# Shaping a minibinder against a sigma-70 factor

The target was an RNA polymerase sigma-70 factor from Chitinophagaceae, or possibly one domain of it. Sigma factors direct bacterial RNA polymerase to promoters. The site was a largely helical surface where aromatic and aliphatic side chains lay among charged ones.

Target sequence: MSTLSIYEQQELFKKIAAGDIAAFRQLFDLYRLRLFAAALKITKSGYAAEEIVQEIFTALWESRSNLENVENPPAYIFTVAYNKTFRFLKKTAGDNARLQALMKRAEDRDNHTEEWIDVRESQQILEFAIRQLPTKRQLIYRLSREEGLSYEQIAERLHLSKLTVKKQMALALQNLRSIVSKHSPLIALFLF

Starting binder, 63 residues: MTEREKILAEIEETAKDIRENKKDVKKDFKENGSLSDESMEKLRQVVKGVFGIDYLMMRLEQL

Folding the sequences together gives this model.
Amino acid sequence: MSTLSIYEQQELFKKIAAGDIAAFRQLFDLYRLRLFAAALKITKSGYAAEEIVQEIFTALWESRSNLENVENPPAYIFTVAYNKTFRFLKKTAGDNARLQALMKRAEDRDNHTEEWIDVRESQQILEFAIRQLPTKRQLIYRLSREEGLSYEQIAERLHLSKLTVKKQMALALQNLRSIVSKHSPLIALFLF
Amino acid sequence: MTEREKILAEIEETAKDIRENKKDVKKDFKENGSLSDESMEKLRQVVKGVFGIDYLMMRLEQL
């Protein structure tokens, strides 16, 4: 299931309020890529976007007792998200050197962002998803797609069979498609 | 208007507001090297609008 109804999310919230870690992981998986994409669009920094997503979910967990009676879970989550993102920017605005750097990056990129998601932001979302792969699978994926090595060359370099490399690449592509499609179907269509 | 059409119209309006407010914030920064209180409020509205569009997109997925 790639999405949950409002009712199903209300049930997740009630479980999380009771301390259910598995329900919290399910909520994290449902929202993380979408929240990352939005934070990335605002901050123009993958590192800032990762930090903001972590702060959002930390806040949701720490204040989990507030979740029991929330009528609109998506609206609640996006409200927490924009508050954390704005707080990040406000702190950056109070640091003039960081503000200068942020505004310079935004100006250099802005002439080409007429679409909801541009190519650079799509690449950073994919990079976020790649980092969630198991370490060995991630390495094999990068050797193939970033360095252009054949499966034979990867197998030789890593002392693995060609069959093992092929299987790991297939799993990597399945994992990436699942992660992106589950949380951002529009991005998945664009990237895959 | 259908619910889908209402949501799409709200997304379009929000995107327009984001573009206008971003433009104002960039101009203030270019002219002054810092952000005024008025520009900080416009930046808050930009952030709210971006997450608001994500919320509206999720509503479309559930129709």

Every judgment of binding here rests on predicted structures, so structures and outcomes alike were computed rather than measured. Each variant was made from the running best, initially the starting binder, whose second helix supplied most of the contacts.

## Along the two helices

The first variant changed binder valine 50 and isoleucine 53 to tryptophan. Both sat in the second helix, Val50 against target Ala38 and Ile42, and Ile53 against target Trp116. The predicted call on the pair was worse. The variant could not be confidently placed on the target, perhaps because one or both bulky rings did not fit.

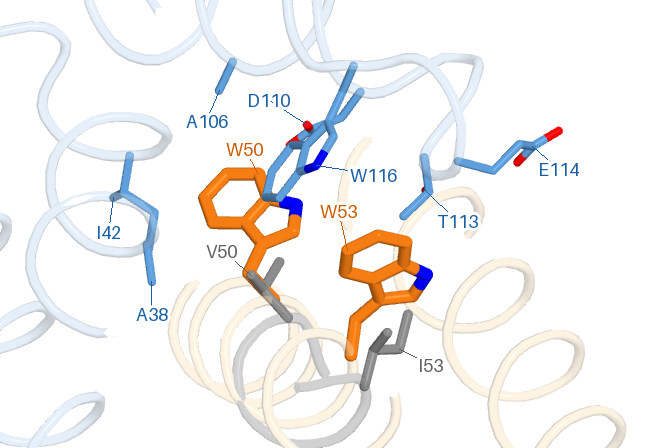
Valine 50 and isoleucine 53 to tryptophan, with old side chains gray, new ones orange, and target residues, including Ala38, Ile42 and Trp116, blue. These views use one predicted model apiece and draw its polar contacts as dashes; a bond that most other predictions lack is treated as absent in the text.

Next came phenylalanine 29 to asparagine with glutamate 61 to glutamine. Phe29, in the first helix, lay against target Leu99, Gln100 and Met103, while Glu61, near the end of the second, formed a salt bridge with target Arg34. What these substitutions did, basically, was reduce predicted binding. No reliable arrangement emerged, and losing either the hydrophobic ring or the charge pair could have been responsible.

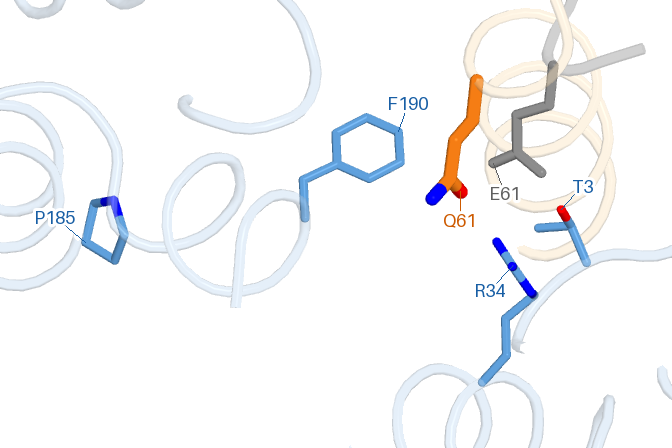
Glutamate 61 to glutamine, with target Thr3, Arg34, Pro185 and Phe190.

Another variant combined valine 25 to isoleucine, leucine 43 to phenylalanine and glutamate 61 to leucine. Val25 in the first helix grazed target Met103, Leu43 in the second met target Leu89, and Glu61 paired with target Arg34. This variant was predicted to bind less strongly than the running best. Its placement was uncertain, leaving added bulk and the missing charge as possible causes.

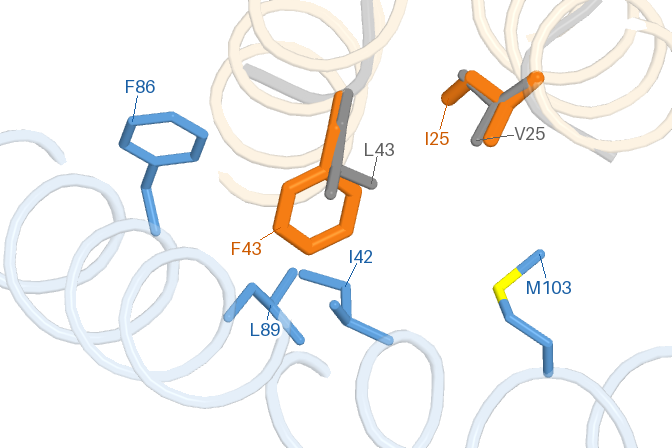
Leucine 43 to phenylalanine and valine 25 to isoleucine, overlaid on the earlier pose, with target Ile42, Phe86, Leu89 and Met103.

## The middle of the second helix

Valine 50 to methionine altered only the position facing target Ala38 and Ile42. As a result, predicted affinity was neither appreciably gained nor lost, and the starting binder remained the running best. Met50 kept Ile42 and traded Ala38 for target Lys41, suggesting room for a flexible hydrophobic chain but little benefit from it.

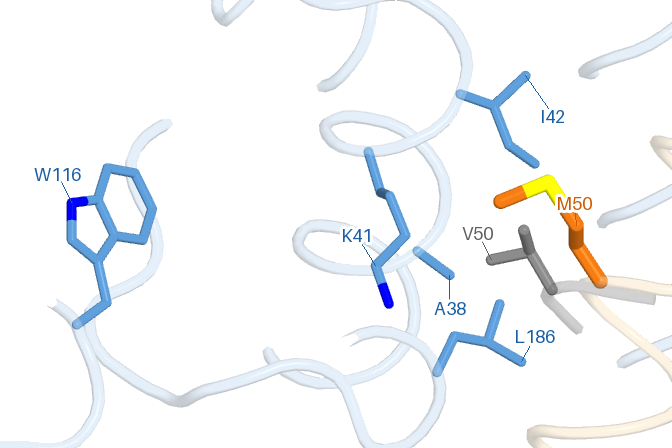
Valine 50 to methionine, with target Ala38, Lys41 and Ile42.

Aspartate 54 to alanine shortened a side chain that rested on target Arg34 and Phe78. Looking at this substitution, the computed binding verdict was strongly favorable, and it was carried forward. Ala54 touched only Phe78, while binder Met58 gained contact with target Leu30. The aspartate had made no salt bridge despite the neighboring arginine, so it probably paid the cost of shedding water beside an aromatic ring for little return. A methyl group would avoid that cost.

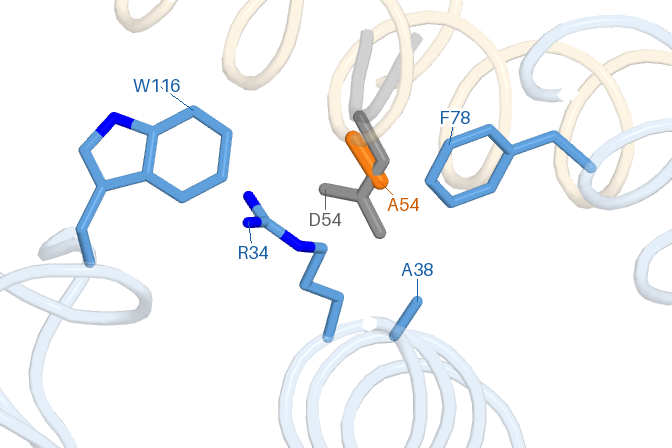
Aspartate 54 to alanine, with target Arg34, Ala38, Phe78 and Trp116.

## The contact face and its surroundings

Arginine 44 to phenylalanine, tyrosine 55 to isoleucine and glutamate 61 to tyrosine came together along the second helix. Arg44 hydrogen-bonded to target Tyr82 and leaned on target Phe86. Tyr55 hydrogen-bonded to target Asn72 and covered target Pro74, Ala75 and Phe78, while Glu61 held its salt bridge. The predicted annotation for the trio was strongly affinity-reducing. No trustworthy complex resulted, plausibly because all three positions lost their original polar groups at once.

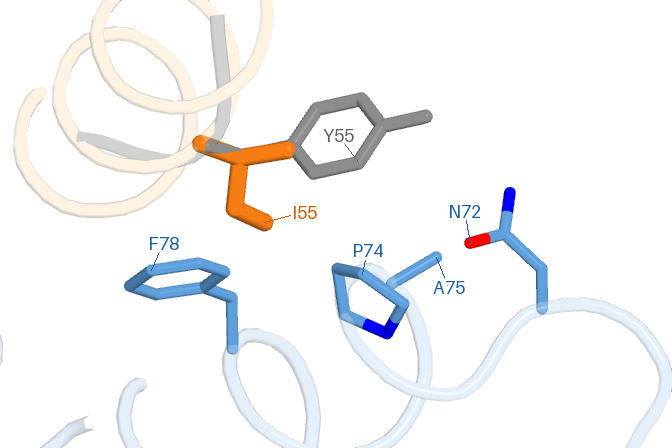
Tyrosine 55 to isoleucine, overlaid on the earlier pose, with target Asn72, Pro74, Ala75 and Phe78.

Aspartate 17 to lysine and glutamate 31 to lysine reversed two charges in the first helix, neither in lasting contact with the target. The computed call was better, and both joined the running best. The lysines made no lasting contact either, so direct contacts did not explain the gain. A change in overall charge may have contributed.

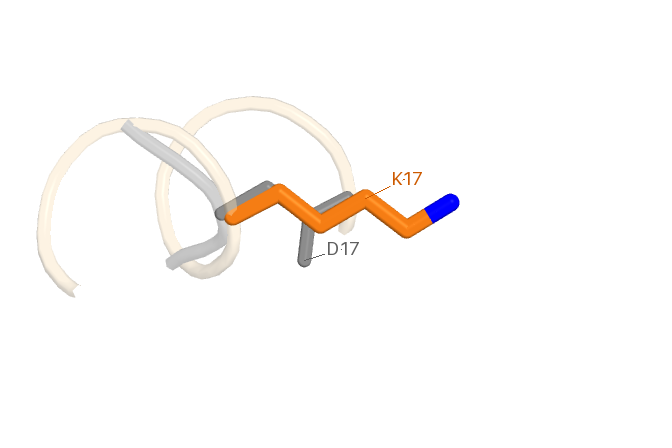
Aspartate 17 to lysine, with no target residue near enough to draw.

Methionine 58 to serine accompanied glutamate 61 to leucine. Late in the second helix, Met58 nestled among target Leu30, Tyr31, Arg34, Pro74 and Phe78, and Glu61 paired with that same arginine. In essence, these substitutions reduced modelled binding. Ser58 hydrogen-bonded to Arg34, and Leu61 only brushed it and target Thr3. The new bond apparently could not replace the lost packing and salt bridge.

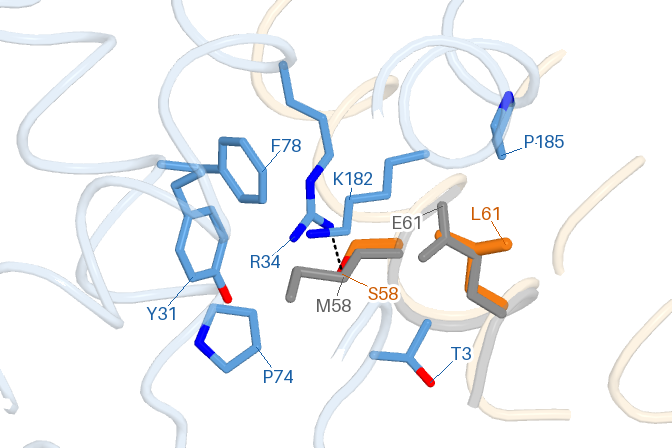
Methionine 58 to serine and glutamate 61 to leucine, with target Thr3, Tyr31, Arg34, Pro74 and Phe78.

The next variant carried leucine 43 to tyrosine, arginine 44 to lysine and glutamate 61 to glutamine. Leu43 touched target Leu89, Arg44 engaged target Tyr82 and Phe86, and Glu61 bridged to target Arg34. When binding was assessed, the variant was predicted to bind far less strongly than the running best. It had no dependable placement, so crowding by the tyrosine could not be distinguished from weakened polar contacts.

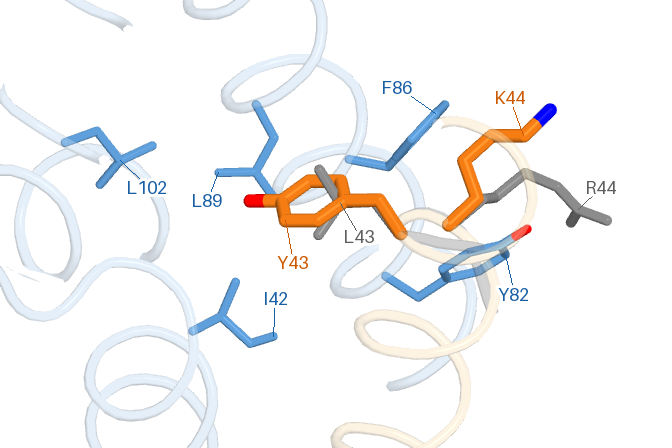
Leucine 43 to tyrosine and arginine 44 to lysine, overlaid on the earlier pose, with target Tyr82, Phe86 and Leu89.

Valine 50 to isoleucine was combined with methionine 57 to glutamate and arginine 59 to lysine. Val50 touched target Ala38 and Ile42, whereas the other two, farther along the helix, had no consistent target partner. As a result of these substitutions, predicted affinity was gained, and all three were kept. Ile50 rested on Ile42, Glu57 grazed target Arg34, and Lys59 remained free.

The binder also shifted. Its Phe29 left target Leu99 and Met103 for target Ser122, and its Val25 reached target Phe190. Binder Lys22 moved away from the like charge of target Lys44, although binder Lys26 approached target Arg145. New hydrophobic packing near the target's C terminus may explain the gain, but no single substitution could be credited.

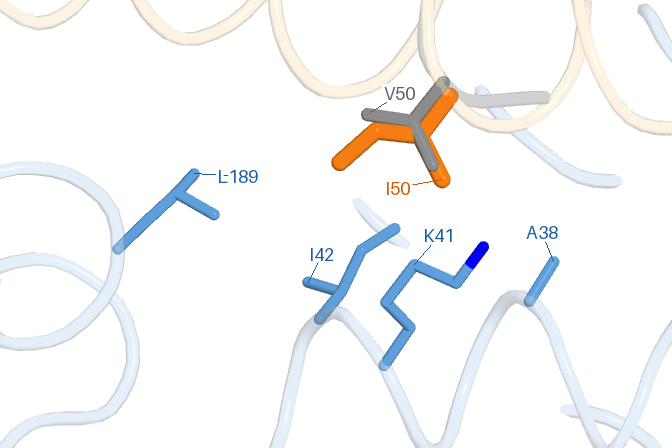
Valine 50 to isoleucine, with the old binder overlaid on the new pose, beside target Ala38, Lys41, Ile42 and Leu189.

## The edges of the interface

Asparagine 32 to isoleucine changed a first-helix residue that only skimmed target Val119. Here the predicted binding verdict was strongly unfavorable. Ile32 had no stable contact, and the binder shifted: Val25 lost target Phe190, and Phe29 returned from target Ser122 to target Leu99 and Gln100. The asparagine may have supported the newer arrangement, though its faint contact did not explain so large an effect.

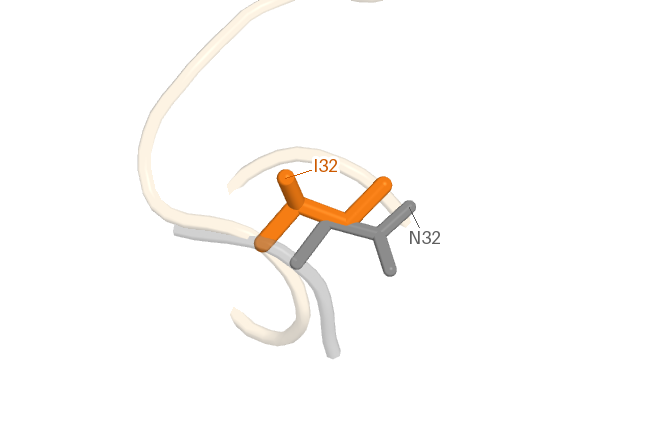
Asparagine 32 to isoleucine, with the old binder overlaid on the new pose and no target residue near enough to draw.

Tyrosine 55 to leucine replaced the ring that lay on target Pro74, Ala75 and Phe78 and hydrogen-bonded to target Asn72. The computed annotation was strongly affinity-reducing. Leu55 retained the packing partners but lost the hydrogen bond, and the first helix again gave up contacts with target Ser122 and Phe190. Tyrosine's hydroxyl, its flat ring, or both probably helped orient the whole binder.

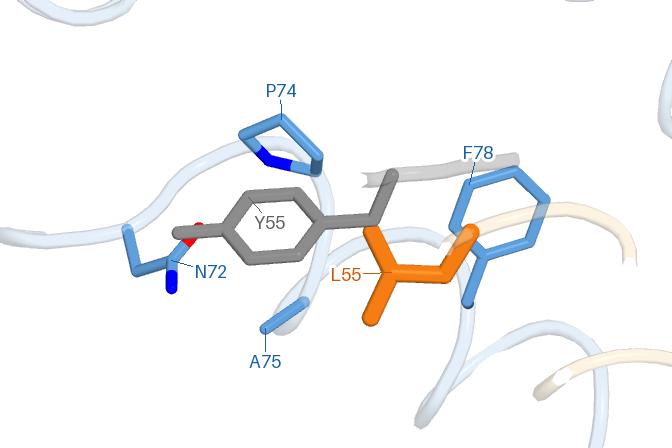
Tyrosine 55 to leucine, with target Asn72, Pro74, Ala75 and Phe78.

Lysine 26 to alanine came with valine 46 to serine. Lys26 sat near target Arg145 and hydrogen-bonded to the backbone of target Leu191, while Val46 in the second helix touched target Leu189. The predicted call was far worse. In a shifted complex, Ala26 merely grazed target Met103, Ser46 had no regular partner, and binder Leu35, in the loop, lost target Leu186. Any relief of charge repulsion seemed outweighed by loosening the hold on the target's C terminus.

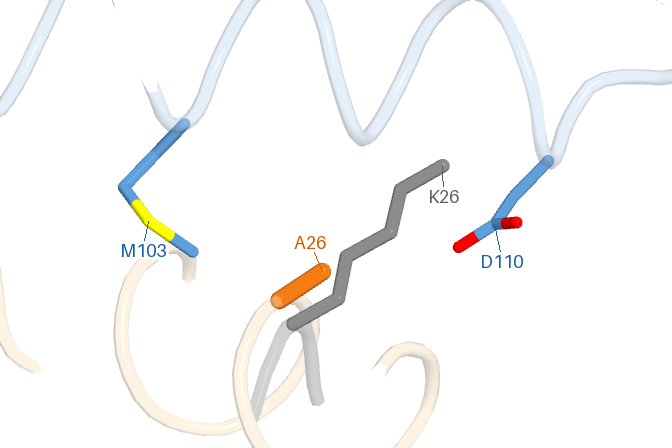
Lysine 26 to alanine, with the old binder overlaid on the new pose, beside target Met103 and Asp110.

## The hydrophobic face of the second helix

Leucine 43 to isoleucine was paired with glutamate 61 to tyrosine. Leu43 now lay against target Leu186, Leu189 and Phe190, while Glu61 touched target Met1 and bridged to target Arg34. What the pair did was reduce expected binding. Ile43 exchanged Leu189 for target Phe86, and Tyr61 met target Met1 and Thr3 with no salt bridge. Either the altered branching or the lost charge could account for the decline.

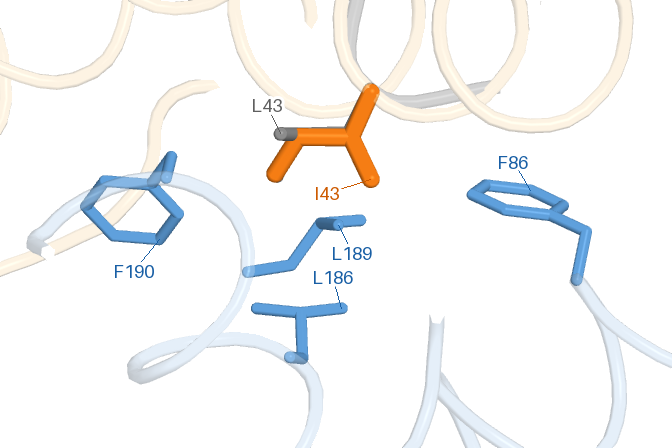
Leucine 43 to isoleucine, with target Phe86, Leu186, Leu189 and Phe190.

Phenylalanine 51 to isoleucine changed a side chain surrounded by target Leu35, Ala38, Ala39, Ile42, Phe78, Ala81, Tyr82 and Thr85. The variant was predicted to bind far less strongly than the running best. Ile51 reached only Ile42, Phe78 and Tyr82, and packing loosened elsewhere, including between binder Leu43 and target Leu189. The shorter, branched chain probably left the pocket partly empty.

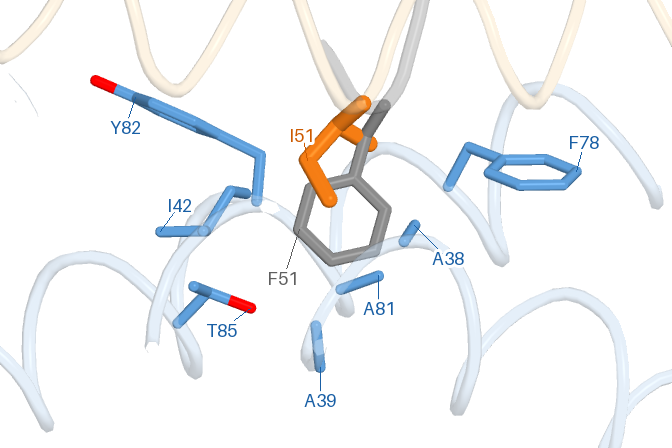
Phenylalanine 51 to isoleucine, with target Ala38, Ala39, Ile42, Phe78, Ala81, Tyr82 and Thr85.

## The whole interface

The best design overall carried lysines at 17, 31 and 59, together with Ile50, Ala54 and Glu57. It was predicted to bind far better than the starting binder, with a confidently modelled interface.

Final sequence: MTEREKILAEIEETAKKIRENKKDVKKDFKKNGSLSDESMEKLRQVVKGIFGIAYLEMKLEQL

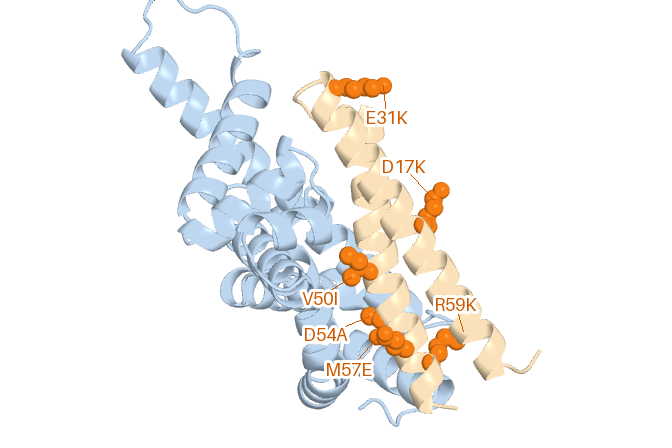
The final complex, with the target pale blue, the binder pale orange, and side chains that differ from the start as orange spheres.

The predictions favored a second helix anchored by two aromatic residues: Phe51 filling the pocket around target Ile42, Phe78 and Tyr82, and Tyr55 reaching target Asn72. An aliphatic replacement at either position was costly on its own. Position 54, beside target Phe78, did much better with small, nonpolar alanine than with aspartate. Position 50 accepted valine, methionine or isoleucine, whereas paired tryptophans at 50 and 53 were disfavored.

Around this core, the favored design kept hydrophobic Met58 and a salt bridge from Glu61 to target Arg34. Binder Val25, Phe29, Leu35, Leu43 and Val46 formed a nonpolar surface against target Leu186, Leu189 and Phe190, with binder Lys26 bonding to the backbone nearby. Every variant that replaced Leu43 or Glu61 fared worse, although neither was changed alone.

The predictions also favored the lysine pair at 17 and 31, and asparagine over isoleucine at 32, despite little or no direct contact. Above all, they argued against shrinking the aromatic anchors, placing aspartate against target Phe78, or loosening the binder's hold on the target's C-terminal patch.